Student: The target is a bacterial SnoaL-like domain-containing protein: MSDPVDRYLAAWNETDPARRRDLVAETFAPDCRYVDPLIDATGRDALDAAIAGAQRQIGALFPGSPLRPLGTPETHHDVVRFRWAITPDGTEPAVIGSDVLTLDDRGLITSVIGFFDRFPAAAG

The starting binder is a nanobody, numbered sequentially along its chain: EVQLVESGGGLVQPGGSLRLSCAASGFDIIYATMSWVRQAPGKGLEWIGRITPFGVTDYNPSLKSLVTISRDNSKNTLYLQMNSLRAEDTATYYCAREGEFYDPDPDIWGQGTTVTVSS

In silico complex, binder last:
């Protein structure tokens, strides 16, 4: 239906388990491989579980703070690169990520490679 | 190769304090959920607590007032601070790396370090 980056972020921000599972199915190919420094997941079920786990930890540190796009996505053929941020105070990003997506011919994400450009190293 | 090596165990008097260390190699602890588990002689495993990549700690409620988990990412080392030790805290203490966020089972264990609290 819409931009793959918008669908990607909607899935990551959805906290209702049933709706998130539907968004994952609408956004990612059934055998999508998702890799970042915290997550190495293959398939929709593993990815949904990983998102839920990450949401619990992020919610503990930054309640009510969704992932938002940062800057403009770059798209070439079937590859999309974009950045996102979590900005709890509205001005200073606490987490910044960079993701590269690969799409299939239906516009579903088949591969995600992610990195952190900013990662909160300490709380405790 | 991935390794966890505990140290800092030994004999301590009741009421005393002790800090255990767990040196990690082969991976960066900043991106791992790390936990401490203990086993008293003749008993099963008892979970102590964990620290997540975001630095969030979670403790066994029965031990929460007695223990603190921390890490030094520059030394790739996990710590367990124990205070007000009692004879019942005599155990072998293990550090462990948990699997994925959603999988509570550890995938890598250390060999353990023994703490004896003398009465």
């Amino acid at each position: 239906m819409s931009d793959p980056v918008d669908r990607y972020l909607a899935a990551w921000n959805e906290t209702d388990p049933a709706r998130r599972r539907d968004l994952v199915a609408e956004t990612f190919a059934p055998d999508c491989r998702y890799v970042d420094p915290l997550i190495d997941a293959t398939g929709r079920d593993a990815l949904d579980a990983a998102i839920a786990g990450a949401q619990r930890q992020i919610g503990a540190l930054f309640p009510g703070s969704p992932l938002r796009p940062l800057g403009t996505p770059e798209t070439h053929h079937d590859v999309v690169r974009f950045r996102w941020a979590i900005t709890p105070d509205g001005t200073e990003p606490a987490v910044i990520g960079s993701d590269v997506l690969t799409l299939d011919d239906r516009g579903l994400i088949t591969s995600v490679i992610g990195f952190f450009d900013r990662f909160p190293a300490a709380a405790g | 190769e991935v390794q966890l090596v505990e140290s800092g165990g030994g004999l301590v008097q009741p009421g005393g304090s002790l800090r255990l260390s767990c040196a990690a190699s082969g991976f960066d602890i900043i991106y791992a959920t790390m936990s401490w588990v203990r086993q008293a002689p003749g008993k099963g495993l008892e979970w102590i607590g964990r620290i997540t990549p975001f630095g969030v700690t979670d403790y066994n409620p029965s031990l929460k007032s007695l223990v603190t988990i921390s890490r030094d990412n520059s030394k790739n080392t996990l710590y367990l601070q124990m205070n007000s030790l009692r004879a019942e805290d005599t155990a072998t203490y293990y550090c462990a790396r948990e699997g994925e966020f959603y999988d509570p089972d550890p995938d890598i264990w250390g060999q353990g370090t023994t703490v004896t609290v003398s009465s």

Tutor: All the structures and binding outcomes here are computed, and none has been measured.

Student: What happens to binding when the binder carries threonine in place of Tyr31, a CDR1 residue resting on the target's Pro37, Leu38, Phe116 and Phe119?

Tutor: Binding is predicted to deteriorate, so the starting design remains our baseline. No reliable pose emerges, but threonine is presumably too small to cover that hydrophobic patch.

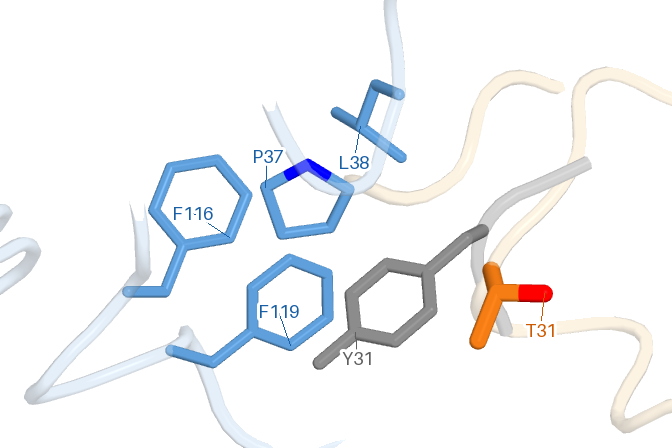
Threonine (orange) in place of binder Tyr31 (gray), with target Pro37, Leu38, Phe116 and Phe119 (blue). In every panel, a dashed line is a polar contact in that particular model; the discussion ignores those that don't recur across predictions.

Student: In CDR3, Phe101 touches the target's Leu38, Ile39, Gly53, Ala54 and Gln57, and Tyr102 its Ala49 and Ala50. Suppose we had isoleucine in place of Phe101 and valine in place of Tyr102?

Tutor: Binding would be expected to weaken, and the binder's placement becomes uncertain. Losing two rings may cost contact surface, though neither mutation can be blamed alone.

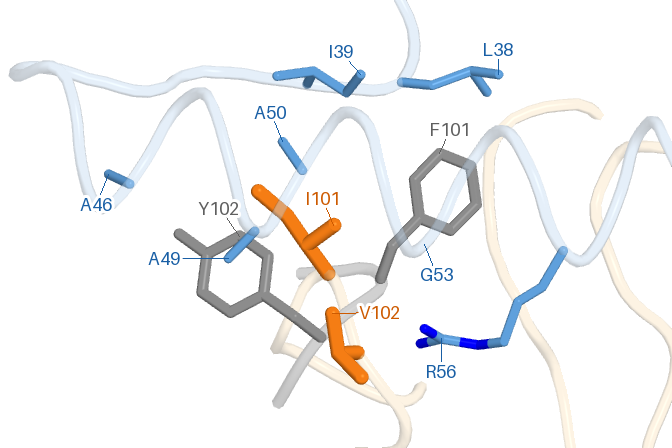
Isoleucine and valine in place of Phe101 and Tyr102, with target Leu38, Ile39, Ala49, Ala50 and Gly53.

Student: Pro53 in CDR2 lies against the target's Leu38 and Phe119. Could asparagine in its place boost binding?

Tutor: No, it is predicted to reduce binding, leaving no dependable pose. Proline may both shape the loop and fit those nonpolar neighbours.

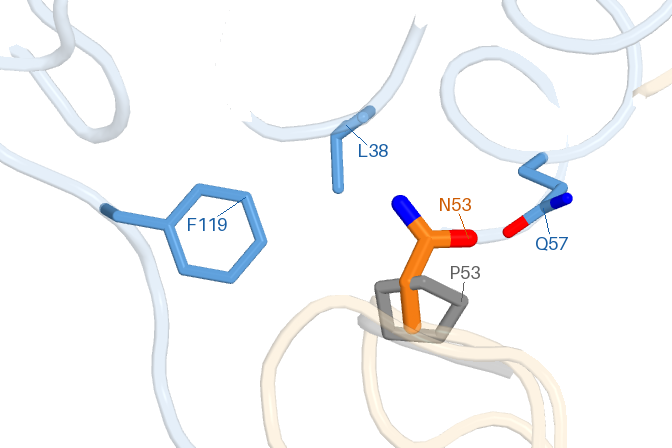
Asparagine in place of Pro53, overlaid on the baseline pose, with target Leu38, Gln57 and Phe119.

Student: Would phenylalanine in place of Tyr31, on the patch around the target's Phe116, make the binder bind any differently?

Tutor: No, essentially no differently in the prediction, so we keep tyrosine. Phenylalanine meets the same target residues, suggesting that the ring matters more than the hydroxyl.

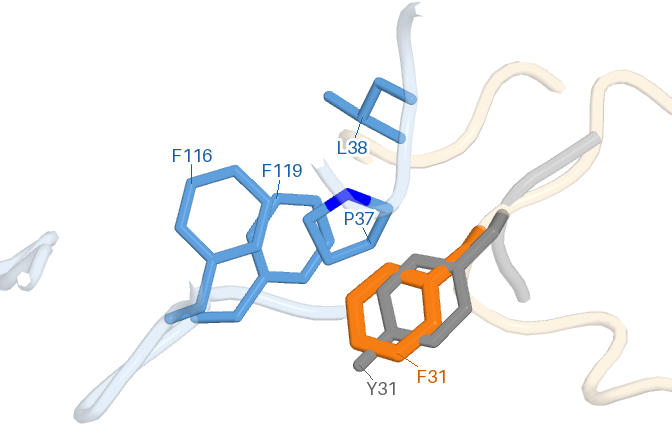
Phenylalanine in place of Tyr31, with target Pro37, Leu38, Phe116 and Phe119.

Student: What happens with methionine in place of Pro53, beside the target's Leu38 and Phe119?

Tutor: Predicted binding deteriorates. This mutant cannot be placed with confidence, and hydrophobicity alone seems no substitute for proline's compact ring.

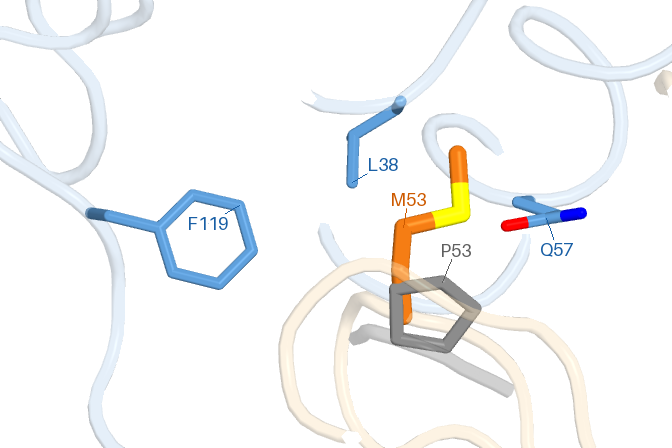
Methionine in place of Pro53, with target Leu38, Gln57 and Phe119.

Student: Suppose the binder had proline in place of Tyr102, which leans on Ala49 and Ala50 in a target helix. What would happen?

Tutor: Binding would be expected to weaken. There is no trustworthy pose to inspect, but proline lacks tyrosine's reach and may distort CDR3.

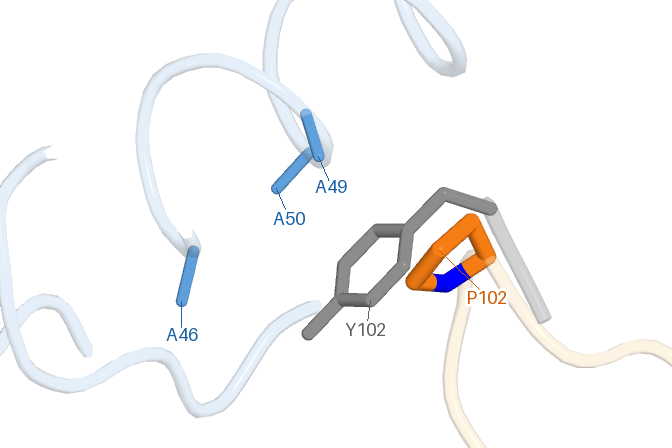
Proline in place of Tyr102, with target Ala46, Ala49 and Ala50.

Student: Could serine in place of Pro53 strengthen the hold on the target's Leu38 and Phe119?

Tutor: No, it lowers predicted binding, and the pose is again unresolved. Small size apparently isn't enough without proline's rigidity or nonpolar surface.

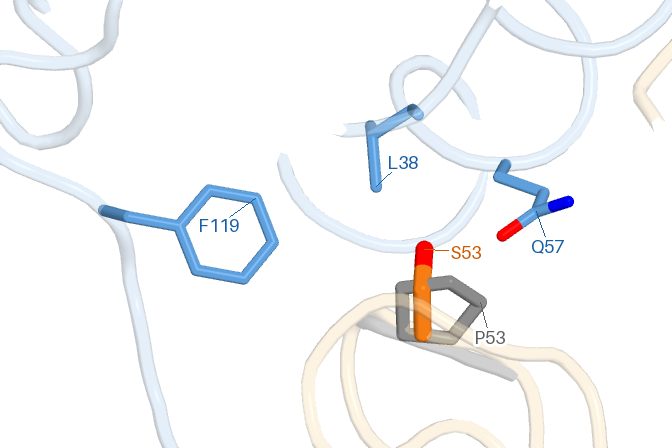
Serine in place of Pro53, overlaid on the baseline pose, with target Leu38, Gln57 and Phe119.

Student: Phe54 in CDR2 nestles among the target's Leu38, Gln57, Ile58, Leu61, Phe119 and Pro120. Would a mutant with lysine in its place bind differently?

Tutor: Yes, more weakly, by prediction. No convincing complex forms in the model, plausibly because burying a charge among mostly oily side chains is costly.

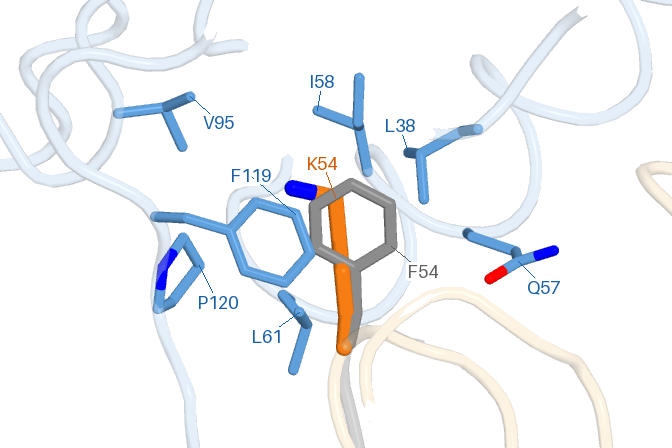
Lysine in place of Phe54, overlaid on the baseline pose, with target Leu38, Gln57, Ile58, Leu61, Phe119 and Pro120.

Student: What happens with asparagine in place of Val56, a CDR2 residue touching the target's Leu61?

Tutor: Binding is expected to deteriorate. The new contacts are uncertain, but a polar amide should be a poorer partner for leucine.

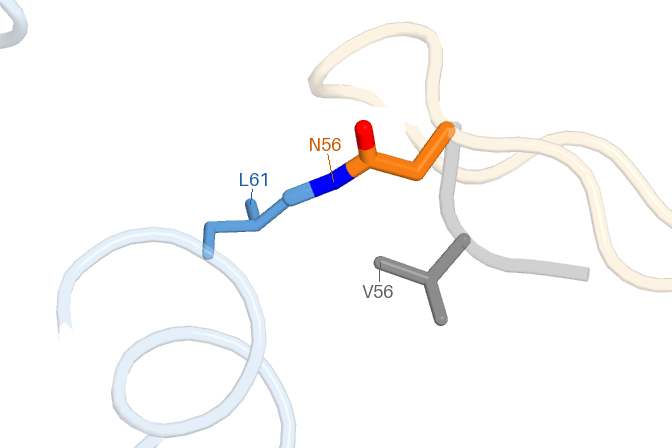
Asparagine in place of Val56, with target Leu61.

Student: Suppose CDR3 had glycine in place of Glu98 and isoleucine in place of Gly99. Neither original residue touches the target consistently.

Tutor: Binding is predicted to improve, and this mutant becomes the baseline. The new residues make no lasting target contact either, but the binder's Phe101 gains a backbone hydrogen bond to target Gln57, and its Tyr102 reaches target Gly53. The pair may reshape the loop, though their contributions cannot be separated.

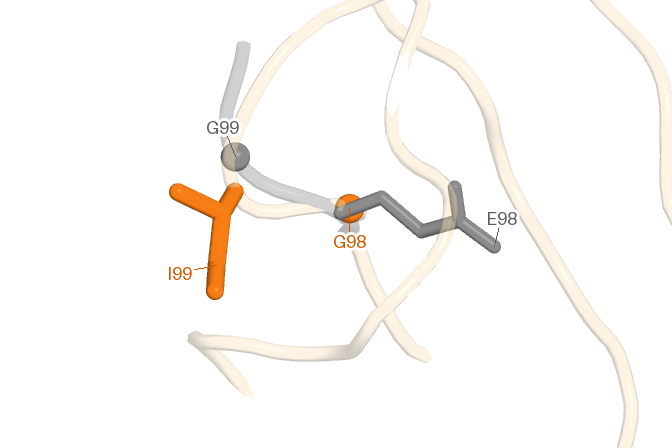
Glycine and isoleucine in place of Glu98 and Gly99, with no target residue near enough to show.

Student: Thr52 in CDR2 sits against the target's Gln57. Could tyrosine in its place boost binding?

Tutor: Yes, it is predicted to, and it joins the baseline. Tyrosine still rests on Gln57, while the binder's Phe101 picks up target Ala50 and its Phe54 loses target Leu61. The binder may settle differently, but these contacts don't clearly explain the gain.

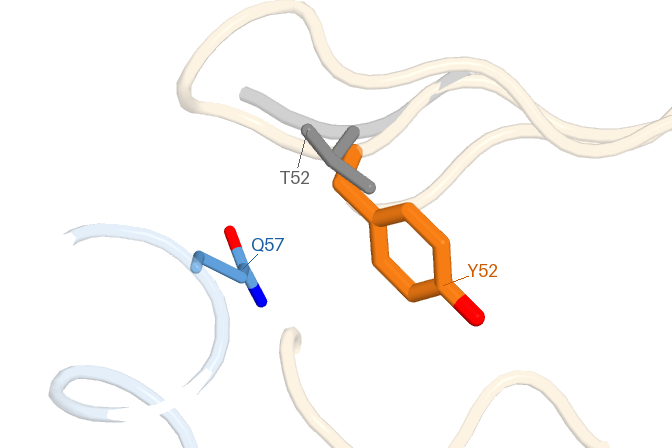
Tyrosine in place of Thr52, with target Gln57.

Student: The binder's Tyr102 now touches the target's Ala49, Ala50 and Gly53. Would phenylalanine in its place make any difference?

Tutor: Yes, this mutant is predicted to bind more weakly. It keeps both alanines but loses Gly53, so the hydroxyl may extend or position the side chain along the helix.

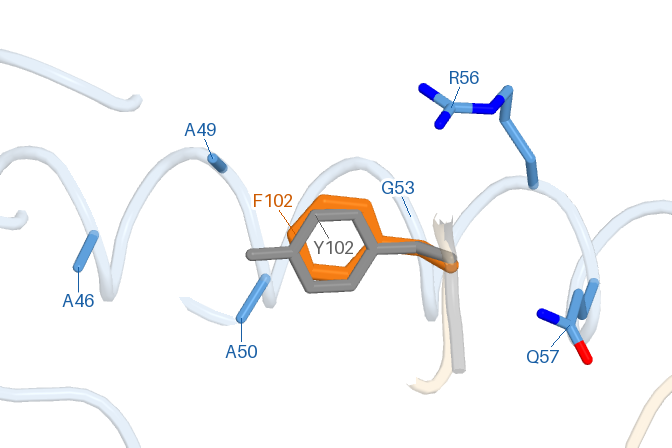
Phenylalanine in place of Tyr102, with target residues including Ala49, Ala50 and Gly53.

Student: What happens when this baseline carries leucine in place of Pro53, still against the target's Leu38 and Phe119?

Tutor: Computed binding deteriorates sharply, with no credible pose. Since polar and nonpolar replacements both fare worse, proline's shape and backbone constraint look like the important features.

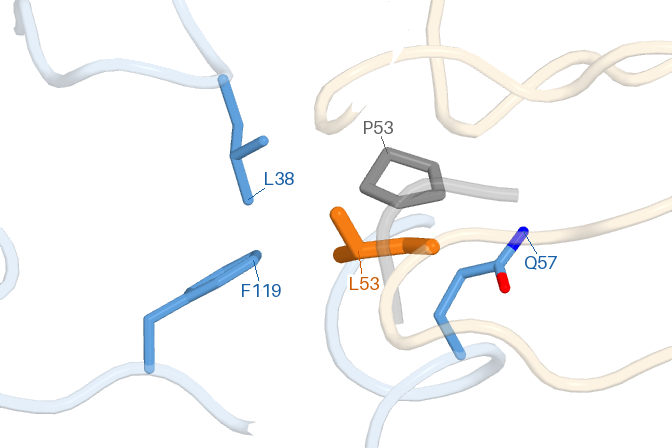
Leucine in place of Pro53, with target Leu38, Gln57 and Phe119.

Student: Suppose we had aspartate in place of Tyr31, which still covers the target's Pro37, Leu38, Phe116 and Phe119?

Tutor: Binding would be expected to weaken greatly. The model finds no settled arrangement, likely because aspartate removes the ring and brings charge to a hydrophobic surface.

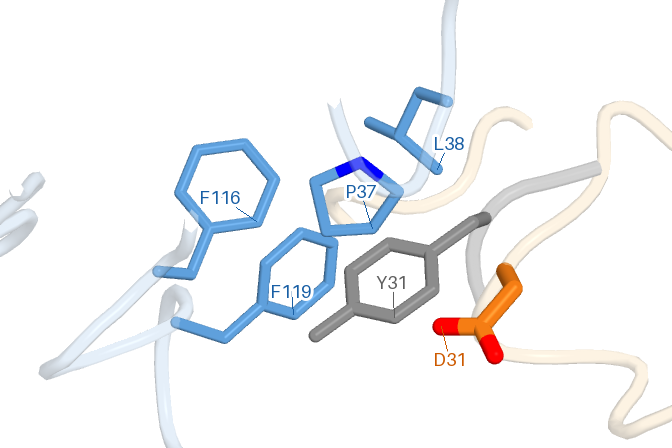
Aspartate in place of Tyr31, with target Pro37, Leu38, Phe116 and Phe119.

Student: The binder's Phe101 now spans the target's Leu38, Ile39, Ala50, Gly53, Ala54 and Gln57. Could leucine in its place boost binding?

Tutor: No, it is predicted to reduce binding severely. Leucine retains only Gly53 and Ala54, the backbone hydrogen bond to Gln57 disappears, and the binder's Tyr102 loses target Gly53. The broad ring seems necessary to bridge the target's loop and helix.

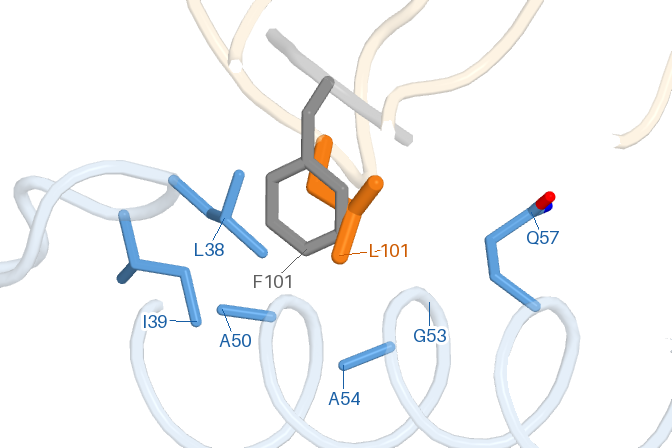
Leucine in place of Phe101, with target Leu38, Ile39, Ala50, Gly53, Ala54 and Gln57.

Student: The binder's Val56 now only grazes the target's Gln57 and Ala60. Would a mutant with leucine in its place bind differently?

Tutor: Yes, more strongly in the prediction, so leucine is kept. It rests on the target's Ala60 and Leu61, probably thanks to its longer nonpolar reach. The binder's Phe54 also gains target Val95, and its framework Arg71 meets target Ala122. Its Phe101 stops packing against target Gln57 but keeps the hydrogen bond.

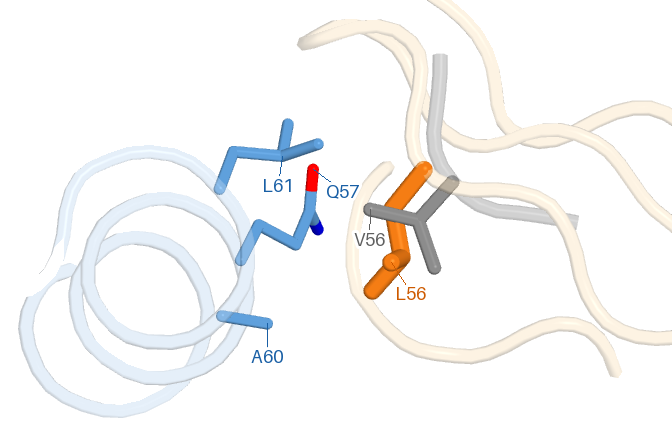
Leucine in place of Val56, with target Gln57, Ala60 and Leu61.

Student: Which design comes out best overall?

Tutor: The one carrying Tyr52, Leu56, Gly98 and Ile99. It is predicted to bind far better than the starting design, with moderate confidence in the modelled interface: EVQLVESGGGLVQPGGSLRLSCAASGFDIIYATMSWVRQAPGKGLEWIGRIYPFGLTDYNPSLKSLVTISRDNSKNTLYLQMNSLRAEDTATYYCARGIEFYDPDPDIWGQGTTVTVSS

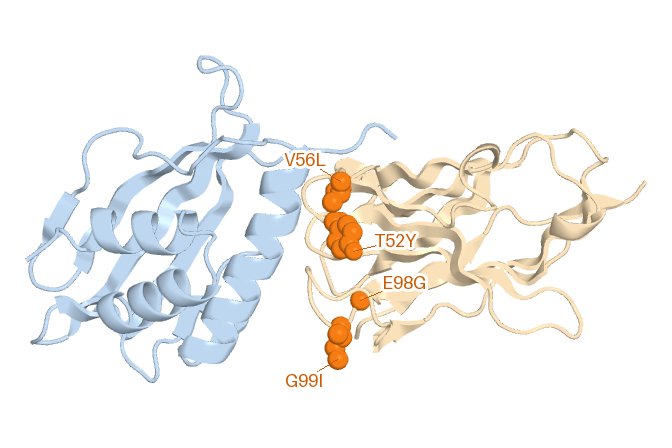
The final complex, with the target pale blue, the binder pale orange and the mutated side chains as orange spheres.

Student: So what does this target want from a binder?

Tutor: The predictions favor a largely hydrophobic, aromatic face around the target's Leu38 and Phe119 and along the neighbouring helix. On the binder, that means tyrosine or phenylalanine at 31, proline at 53, phenylalanine at 54 and 101, and tyrosine at 102. They also favor tyrosine at 52, leucine at 56, and Gly98 together with Ile99, which may position CDR3 indirectly. They argue against charge at 31 or 54, small polar residues at 31 or 56, trimming the aromatic side chains at 101 and 102, and replacing Pro53.